User: The site on this DUF4178 domain-containing protein from Cytophagales mixes acidic and basic side chains with exposed hydrophobic ones. How can a minibinder grip a surface whose charges are already well solvated by water?

Target: MLKWLRNLFGSKKEKPDEKLTYDPTNVQVKDLRKGAFLDYDLQTWEVKAQYEYDWGDRYFTFEFLLATVEEKRFLHYEEDDGELECTLTEKIRVSSIDADIPEEIHRNGTPPKEITYTYKEKEITFYRDEEGTARFRDVDTRNWEEVTSWSYYDEAEKHVLSVEQWGEKEFEAAVGLVVDESEFSNIILP

Starting binder: SSSSASGLSRAEMVAMLRELMERLEAVEASPGSGSAEAQQEIFRLEVAINSQMFDIMDDDEDFAGLYRSRGGEFQAKRRALLDEARQ

Predicted structure:
């Protein structure tokens, strides 16, 4: 989301063709689609769903639901000046955040500037970075839904937390890691 | 295993949803339901109900990737879950 604003002032990227040319000997994260497999953190994950965010001005970001038998993660990626930037998150309950996020948004139009959350036994202070409104869809459907999202990063920018509003009384949150594309390997397309 | 955020069975999560719905109905039926305090509580309960529904649907393997499509199908499944909780 921070890169979305920067792209508005610098350059705009066209939505890639749905049938992209790829190198079968060097498959990259941008080539992922539903039914693919990849290795991350000593596990093999399956791509269960593929999502698309339309931020306006022809700027799109993409997201994959990754799953094992026991775990689910959301791999979100965007391309900025030829560099792929990725986050890997898991859903959390908004109520598990030690702040009344829905009430703050309802009253003030924005969540708090700082959020403290314990992620994997580490207490982390997250700083609000960016707000954006997008249309969202699962690529297997024709239905677009509006979402407003606020992104937060810790000081080191190694962790990310997102707050999403899907309706007046519908809120979601996710927390995880800023990751590099090289952390994924052995991509096998369907 | 770890697919449930709360560690609760699906039946327990549906029972919690029912309890939230009953609490909302009680606040809405009260003589003071128009007060600022009651309206704030109604908002919190409605948010909590939506959050509980998302948790149940996210834990259900049949719905794991679908809840984000947000169409008539998604709304029908939410209605079905609310009907289930009322039983």
């Amino acid at each position: 989301m921070l890169k979305w604003l920067r792209n508005l002032f610098g350059s705009k990227k066209e939505k890639p063709d749905e049938k992209l040319t790829y190198d079968p000997t060097n498959v990259q994260v941008k080539d992922l689609r539903k039914g693919a497999f990849l290795d991350y953190d000593l596990q093999t994950w399956e791509v269960k769903a593929q999502y698309e965010y339309d931020w306006g001005d022809r700027y799109f970001t993409f997201e994959f639901l990754l799953a094992t038998v026991e775990e689910k993660r959301f791999l979100h990626y965007e391309e900025d000046d030829g560099e792929l930037e990725c986050t890997l998150t898991e859903k959390i309950r908004v109520s598990s955040i030690d702040a009344d996020i829905p009430e703050e948004i309802h009253r003030n139009g924005t969540p708090p500037k700082e959020i403290t959350y314990t992620y994997k036994e580490k207490e982390i202070t997250f700083y609000r970075d960016e707000e954006g409104t997008a249309r969202f869809r699962d690529v297997d459907t024709r239905n677009w839904e509006e979402v407003t999202s606020w992104s937060y990063y810790d000081e080191a920018e190694k962790h990310v937390l997102s707050v999403e509003q899907w309706g007046e009384k519908e809120f979601e949150a996710a927390v995880g890691l800023v990751v590099d594309e090289s952390e994924f390997s052995n991509i096998i397309l369907p | 295993s770890s697919s449930s955020a709360s560690g609760l069975s699906r039946a327990e999560m549906v029972a919690m949803l029912r309890e939230l719905m009953e609490r909302l109905e009680a606040v809405e039926a009260s003589p003071g339901s128009g007060s600022a305090e009651a309206q704030q509580e109604i908002f919190r309960l409605e948010v909590a109900i939506n959050s509980q529904m998302f948790d149940i649907m996210d834990d259900d393997e049949d719905f794991a990737g679908l809840y984000r499509s947000r169409g008539g199908e998604f709304q029908a499944k939410r209605r079905a879950l609310l009907d289930e909780a009322r039983q």

Expert: It has to repay the cost of displacing that water through packing, hydrogen bonds and charge pairing. All structures and substitution outcomes here are computed predictions, not measurements.

User: What does Phe43→Leu + Arg70→Glu do to the binder?

Expert: Phe43, in helix 2, rests against target Pro102, His106, Lys169 and Phe171. Loop residue Arg70 contacts target Glu145 and Trp166 and pairs with Glu170. The design ranks far lower than the start, with no reliable binding pose. Lost aromatic packing and charge repulsion could both contribute.

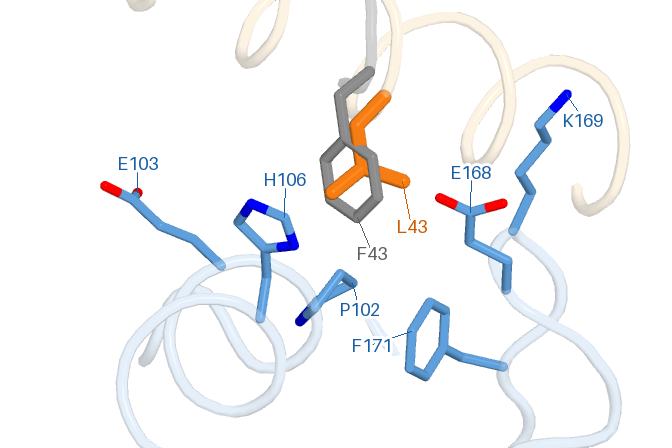
Phe43→Leu, with the old side chain gray, the new one orange, and target residues including Pro102, His106 and Phe171 blue. These views use one predicted model apiece and draw its polar contacts as dashes; some don't hold up in repeat predictions, and the text doesn't count them.

User: And Phe43→Ile + Glu46→Asp?

Expert: Phe43 covers that same patch, while nearby Glu46 forms a salt bridge with target Lys169. Predicted affinity falls sharply, and the binder cannot be placed with confidence. Isoleucine may cover too little surface, or aspartate may not reach the lysine.

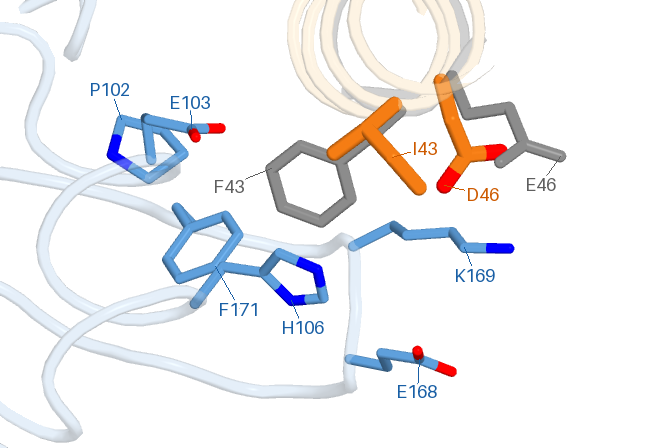
Phe43→Ile + Glu46→Asp, overlaid on the earlier pose, near target Pro102, His106 and Lys169.

User: What about Ala64→Pro?

Expert: Ala64, in a loop, grazes target Leu65 and Lys72. The substitution is favored by the calculation, and this design becomes the running best. Proline touches them just as lightly, while binder Arg70 switches its salt bridge from target Glu170 to Glu145. The proline ring may hold the loop in a useful shape.

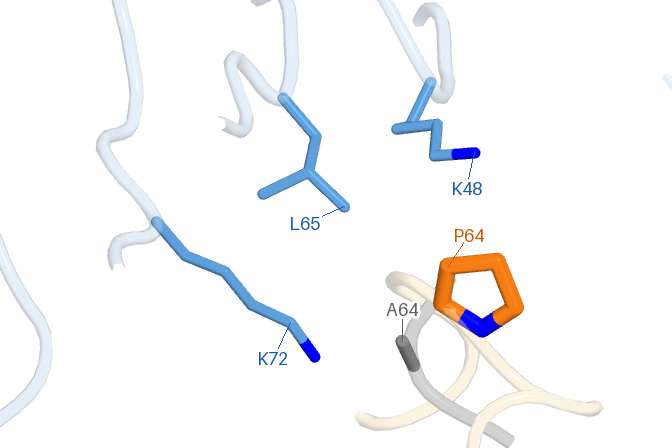
Ala64→Pro beside target Lys48, Leu65 and Lys72.

User: With Pro64 kept, how does Ala5→Thr + Ser51→Gln fare?

Expert: Loop residue Ala5 has no lasting target contact, and Ser51, in helix 2, lies against target Arg93. The design ranks lower. Thr5 stays free and Gln51 still meets Arg93, but binder Tyr67 loses target Glu172 and Arg70 loses its bridge to target Glu145. The longer glutamine may nudge the binder out of position.

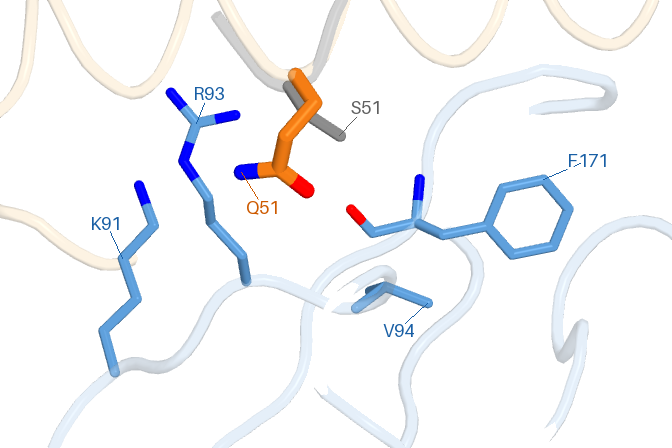
Ser51→Gln near target Lys91, Arg93 and Val94.

User: And Ser51→Gln alone?

Expert: Replacing only the serine against target Arg93 is also expected to reduce affinity. Gln51 keeps that contact, and binder Asp58 gains a salt bridge to target Lys72. Glutamine is thus a liability by itself, perhaps because it adds bulk without finding hydrogen bonds.

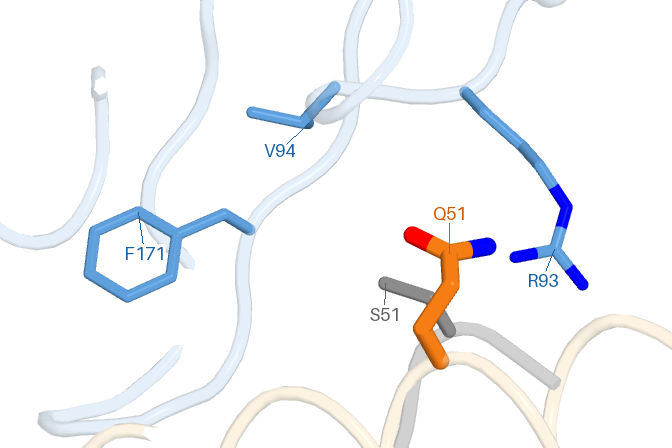
Ser51→Gln beside target Arg93, Val94 and Phe171.

User: What happens with Ala5→Thr + Gly71→Leu?

Expert: Ala5 is unengaged, and Gly71, in a loop, skims target Asn143 and Glu145. Predicted affinity is essentially unchanged, so neither substitution is kept. Leu71 packs against both residues, binder Arg68 pairs with target Glu172, and binder Ser69 hydrogen-bonds to Glu145. Contacts lost by binder Asn50, Tyr67 and Arg70 may cancel those gains.

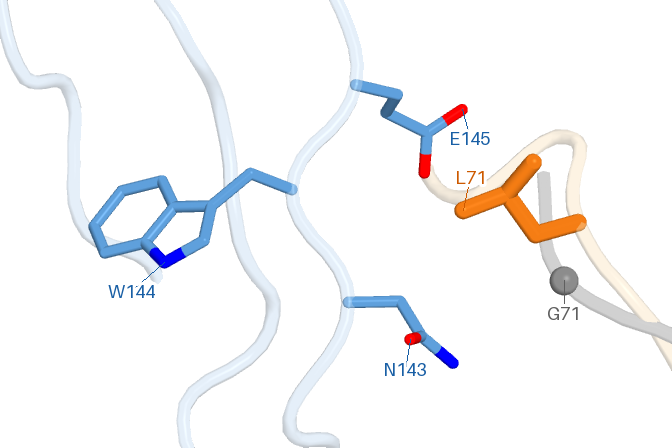
Gly71→Leu by target Asn143, Trp144 and Glu145.

User: How about Ala5→Thr + Phe54→Gln?

Expert: Ala5 has no steady partner, while Phe54, in helix 2, leans on target Glu170 and Glu172. The design ranks about level with the running best, which stands. Thr5 remains free, and Gln54 only brushes target Lys91 and Glu172. A phenyl ring against carboxylates apparently contributes little.

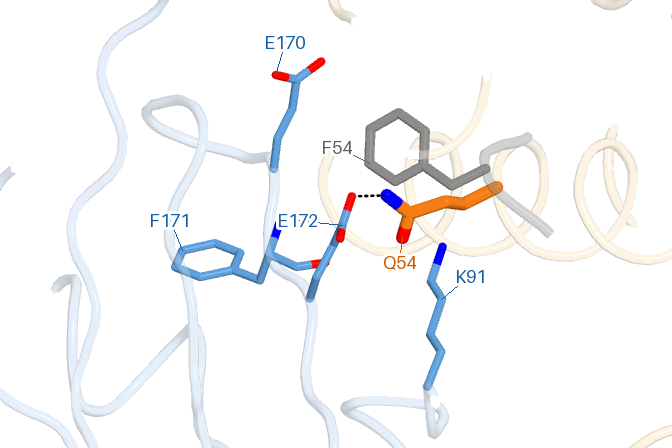
Phe54→Gln near target Lys91, Glu170 and Glu172.

User: What does Tyr67→Pro do?

Expert: This loop tyrosine sits against target Phe74, Lys91 and Glu172. The substitution is predicted to destabilize the complex. Proline hardly reaches them, and binder Phe54 and Arg70 also lose contacts. The large aromatic ring probably supplies packing that proline cannot, and the backbone may be strained too.

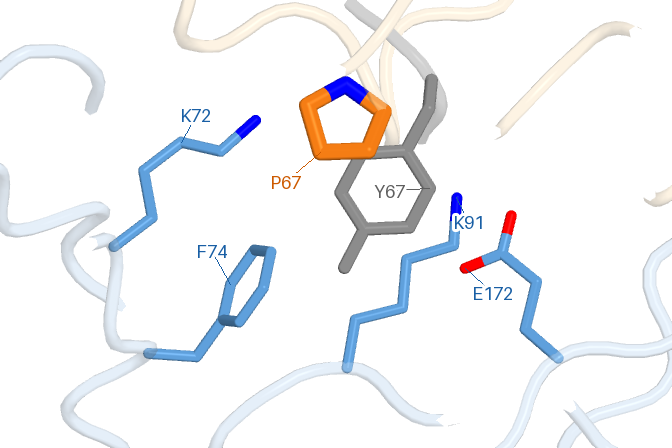
Tyr67→Pro facing target Phe74, Lys91 and Glu172.

User: And Asp58→Phe?

Expert: In the running best, Asp58 of helix 2 forms a salt bridge with target Lys91 and a backbone hydrogen bond to target Lys72. Predicted affinity falls. Phe58 retains only packing against Lys91, and binder Phe54, Tyr67 and Arg70 shed contacts. This lysine-rich spot seems better served by a negative charge.

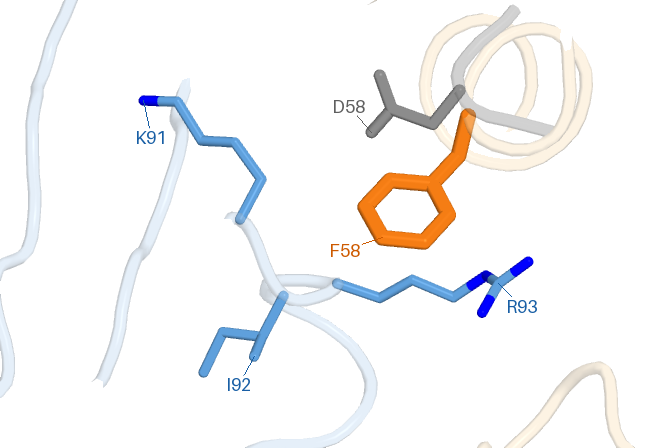
Asp58→Phe, with the old binder overlaid on the new pose, near target Lys91, Ile92 and Arg93.

User: What about Phe43→Gln?

Expert: Here Phe43 contacts target Pro102, Glu103, His106, Lys169 and Phe171. The design is strongly disfavored by the calculation and has no dependable pose. This substitution isolates position 43, suggesting that its ring anchors the interface, which also fits the designs carrying leucine or isoleucine there.

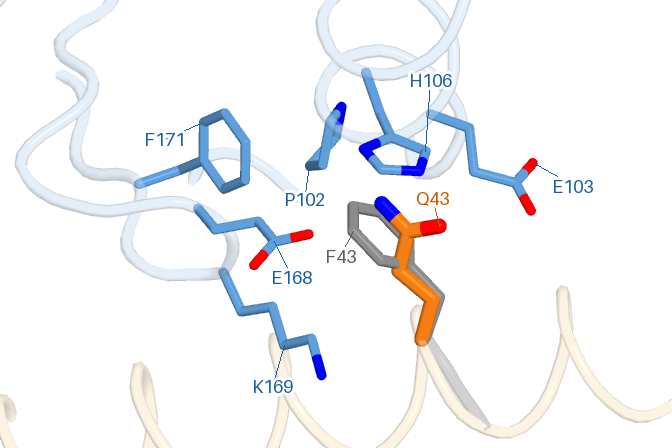
Phe43→Gln, overlaid on the earlier pose, among target Pro102, His106, Lys169 and Phe171.

User: How does Gly65→Leu fare?

Expert: The backbone of this loop glycine hydrogen-bonds to target Tyr51. The design ranks lower. Leu65 loses that bond and merely grazes target Lys34. Binder Asp58 gains a bridge to target Lys72, while binder Phe54 leaves target Glu170. The loop may need glycine's backbone freedom to approach Tyr51.

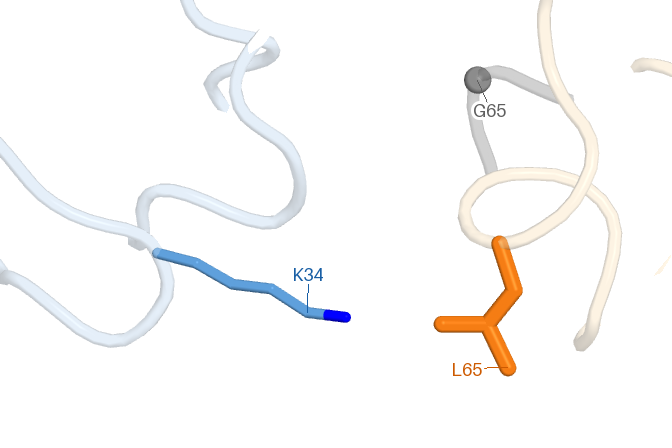
Gly65→Leu, with the old binder overlaid on the new pose, near target Lys34.

User: And Phe54→Tyr?

Expert: Phe54 lies against target Glu170 and Glu172. The calculation shows no clear preference, and the running best stands. Tyr54 hydrogen-bonds to Glu170 but no longer packs against Glu172, and binder Tyr67 slips off target Phe74. The new bond may only offset those losses.

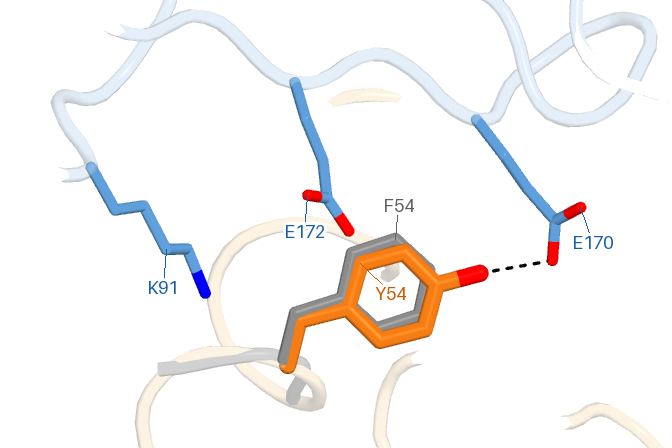
Phe54→Tyr beside target Lys91, Glu170 and Glu172.

User: What does Val47→Ser + Asp55→Glu do?

Expert: Both lie in helix 2. Val47 nestles against target Pro102, Lys169 and Phe171, and Asp55 forms salt bridges with target Lys91 and Arg93. Predicted affinity falls steeply, and no trustworthy pose emerges. Serine may leave the hydrophobic patch poorly covered, or the longer glutamate may upset the charge pairing, but the two effects cannot be separated here.

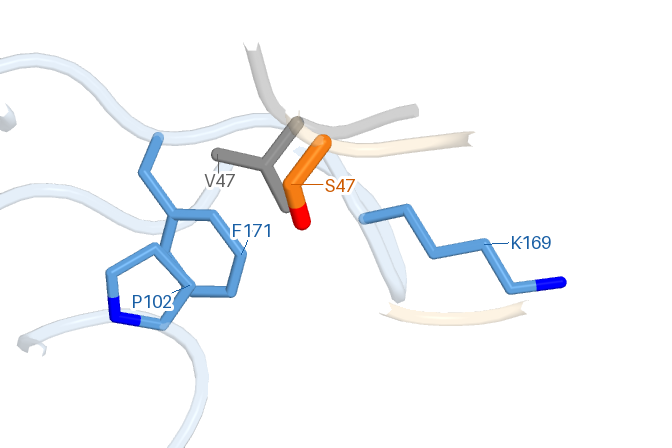
Val47→Ser facing target Pro102, Lys169 and Phe171.

User: What comes of Gln40→Glu + Gly72→Asp?

Expert: Gln40, in helix 2, hydrogen-bonds to target Glu103, and Gly72, in helix 3, lightly touches target Asn143. Predicted affinity holds about steady, and neither substitution is kept. Glu40 sits near the like charge of Glu103 but pairs with target Arg107, plausibly an even trade. Asp72 stays peripheral, and binder Arg70 moves its bridge from target Glu145 back to Glu170.

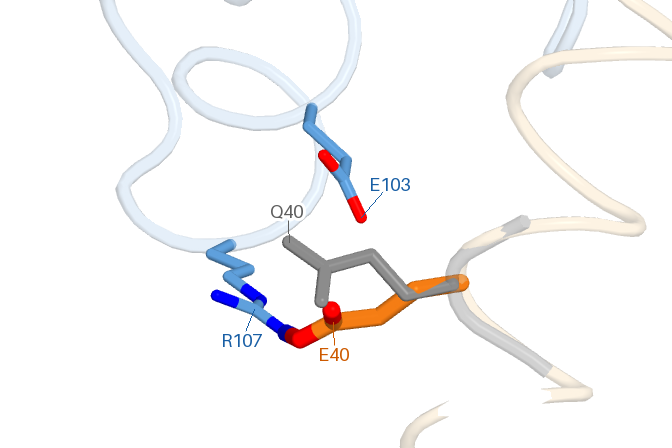
Gln40→Glu near target Glu103 and Arg107.

User: And Ser51→Glu + Phe54→Gln?

Expert: Ser51 rests against target Arg93, and Phe54 against target Glu170 and Glu172. The pair is predicted to stabilize the complex, and this design becomes the running best. Glu51 keeps the Arg93 contact and adds hydrogen bonds to the backbone of target Val94 and Ser95 and to the Ser95 side chain. Gln54 lies against target Lys91, while binder Asn50, Tyr67 and Arg70 each give up a contact. Glutamine at 54 made little difference alongside Thr5, so the carboxylate's new bonds are a plausible cause, though no design isolates Glu51.

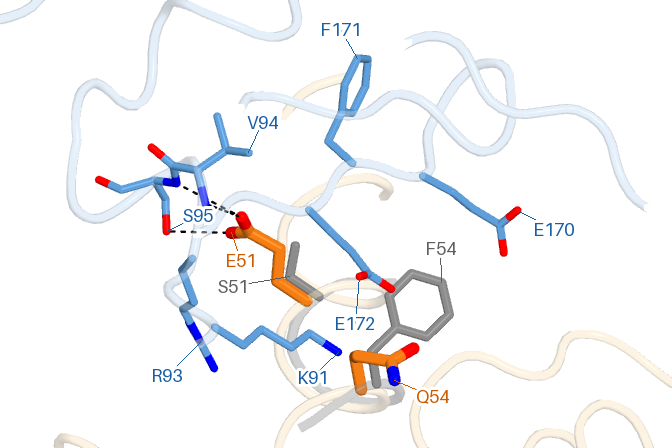
Ser51→Glu + Phe54→Gln by target Lys91, Arg93, Val94 and Ser95.

User: Which design ranks highest overall?

Expert: The one carrying Ser51→Glu + Phe54→Gln + Ala64→Pro. It ranks far higher than the start, and its interface is predicted with confidence.

Final binder: SSSSASGLSRAEMVAMLRELMERLEAVEASPGSGSAEAQQEIFRLEVAINEQMQDIMDDDEDFPGLYRSRGGEFQAKRRALLDEARQ

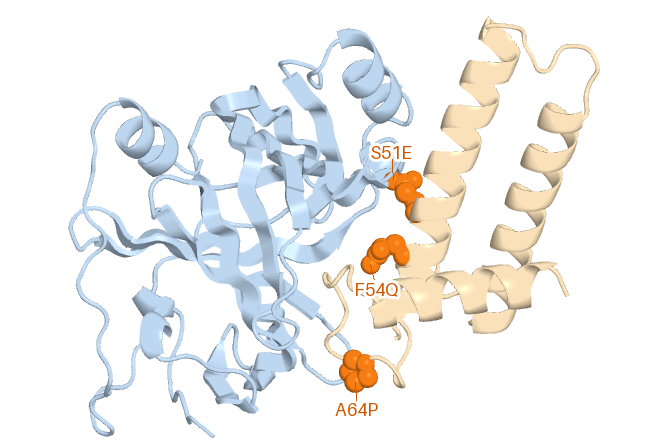
The whole final complex, with the target pale blue, the binder pale orange, and the substituted Glu51, Gln54 and Pro64 side chains as orange spheres.

User: So what does this target want from a binder?

Expert: The predictions favor a small hydrophobic anchor surrounded by matched charges. On helix 2, an aromatic Phe43 and a nonpolar Val47 cover the patch around target Pro102 and Phe171. Acidic side chains at binder positions 46, 55 and 58 pair with target Lys169, Arg93 and Lys91 respectively, and a glutamate at 51 hydrogen-bonds to target Val94 and Ser95.

In the following loop, the predictions favor proline at 64, glycine at 65 and a large ring at 67 against target Phe74. Binder Arg68, Arg70 and, in helix 3, Arg78 meet the target's glutamates, although none is varied alone. Position 54 tolerates phenylalanine, tyrosine or glutamine.

The calculation argues against removing the ring at 43, and against glutamine at 51, phenylalanine at 58, leucine at 65 and proline at 67. Aspartate at 46, serine at 47, and glutamate at 55 or 70 also warrant caution, though each appears only alongside another substitution.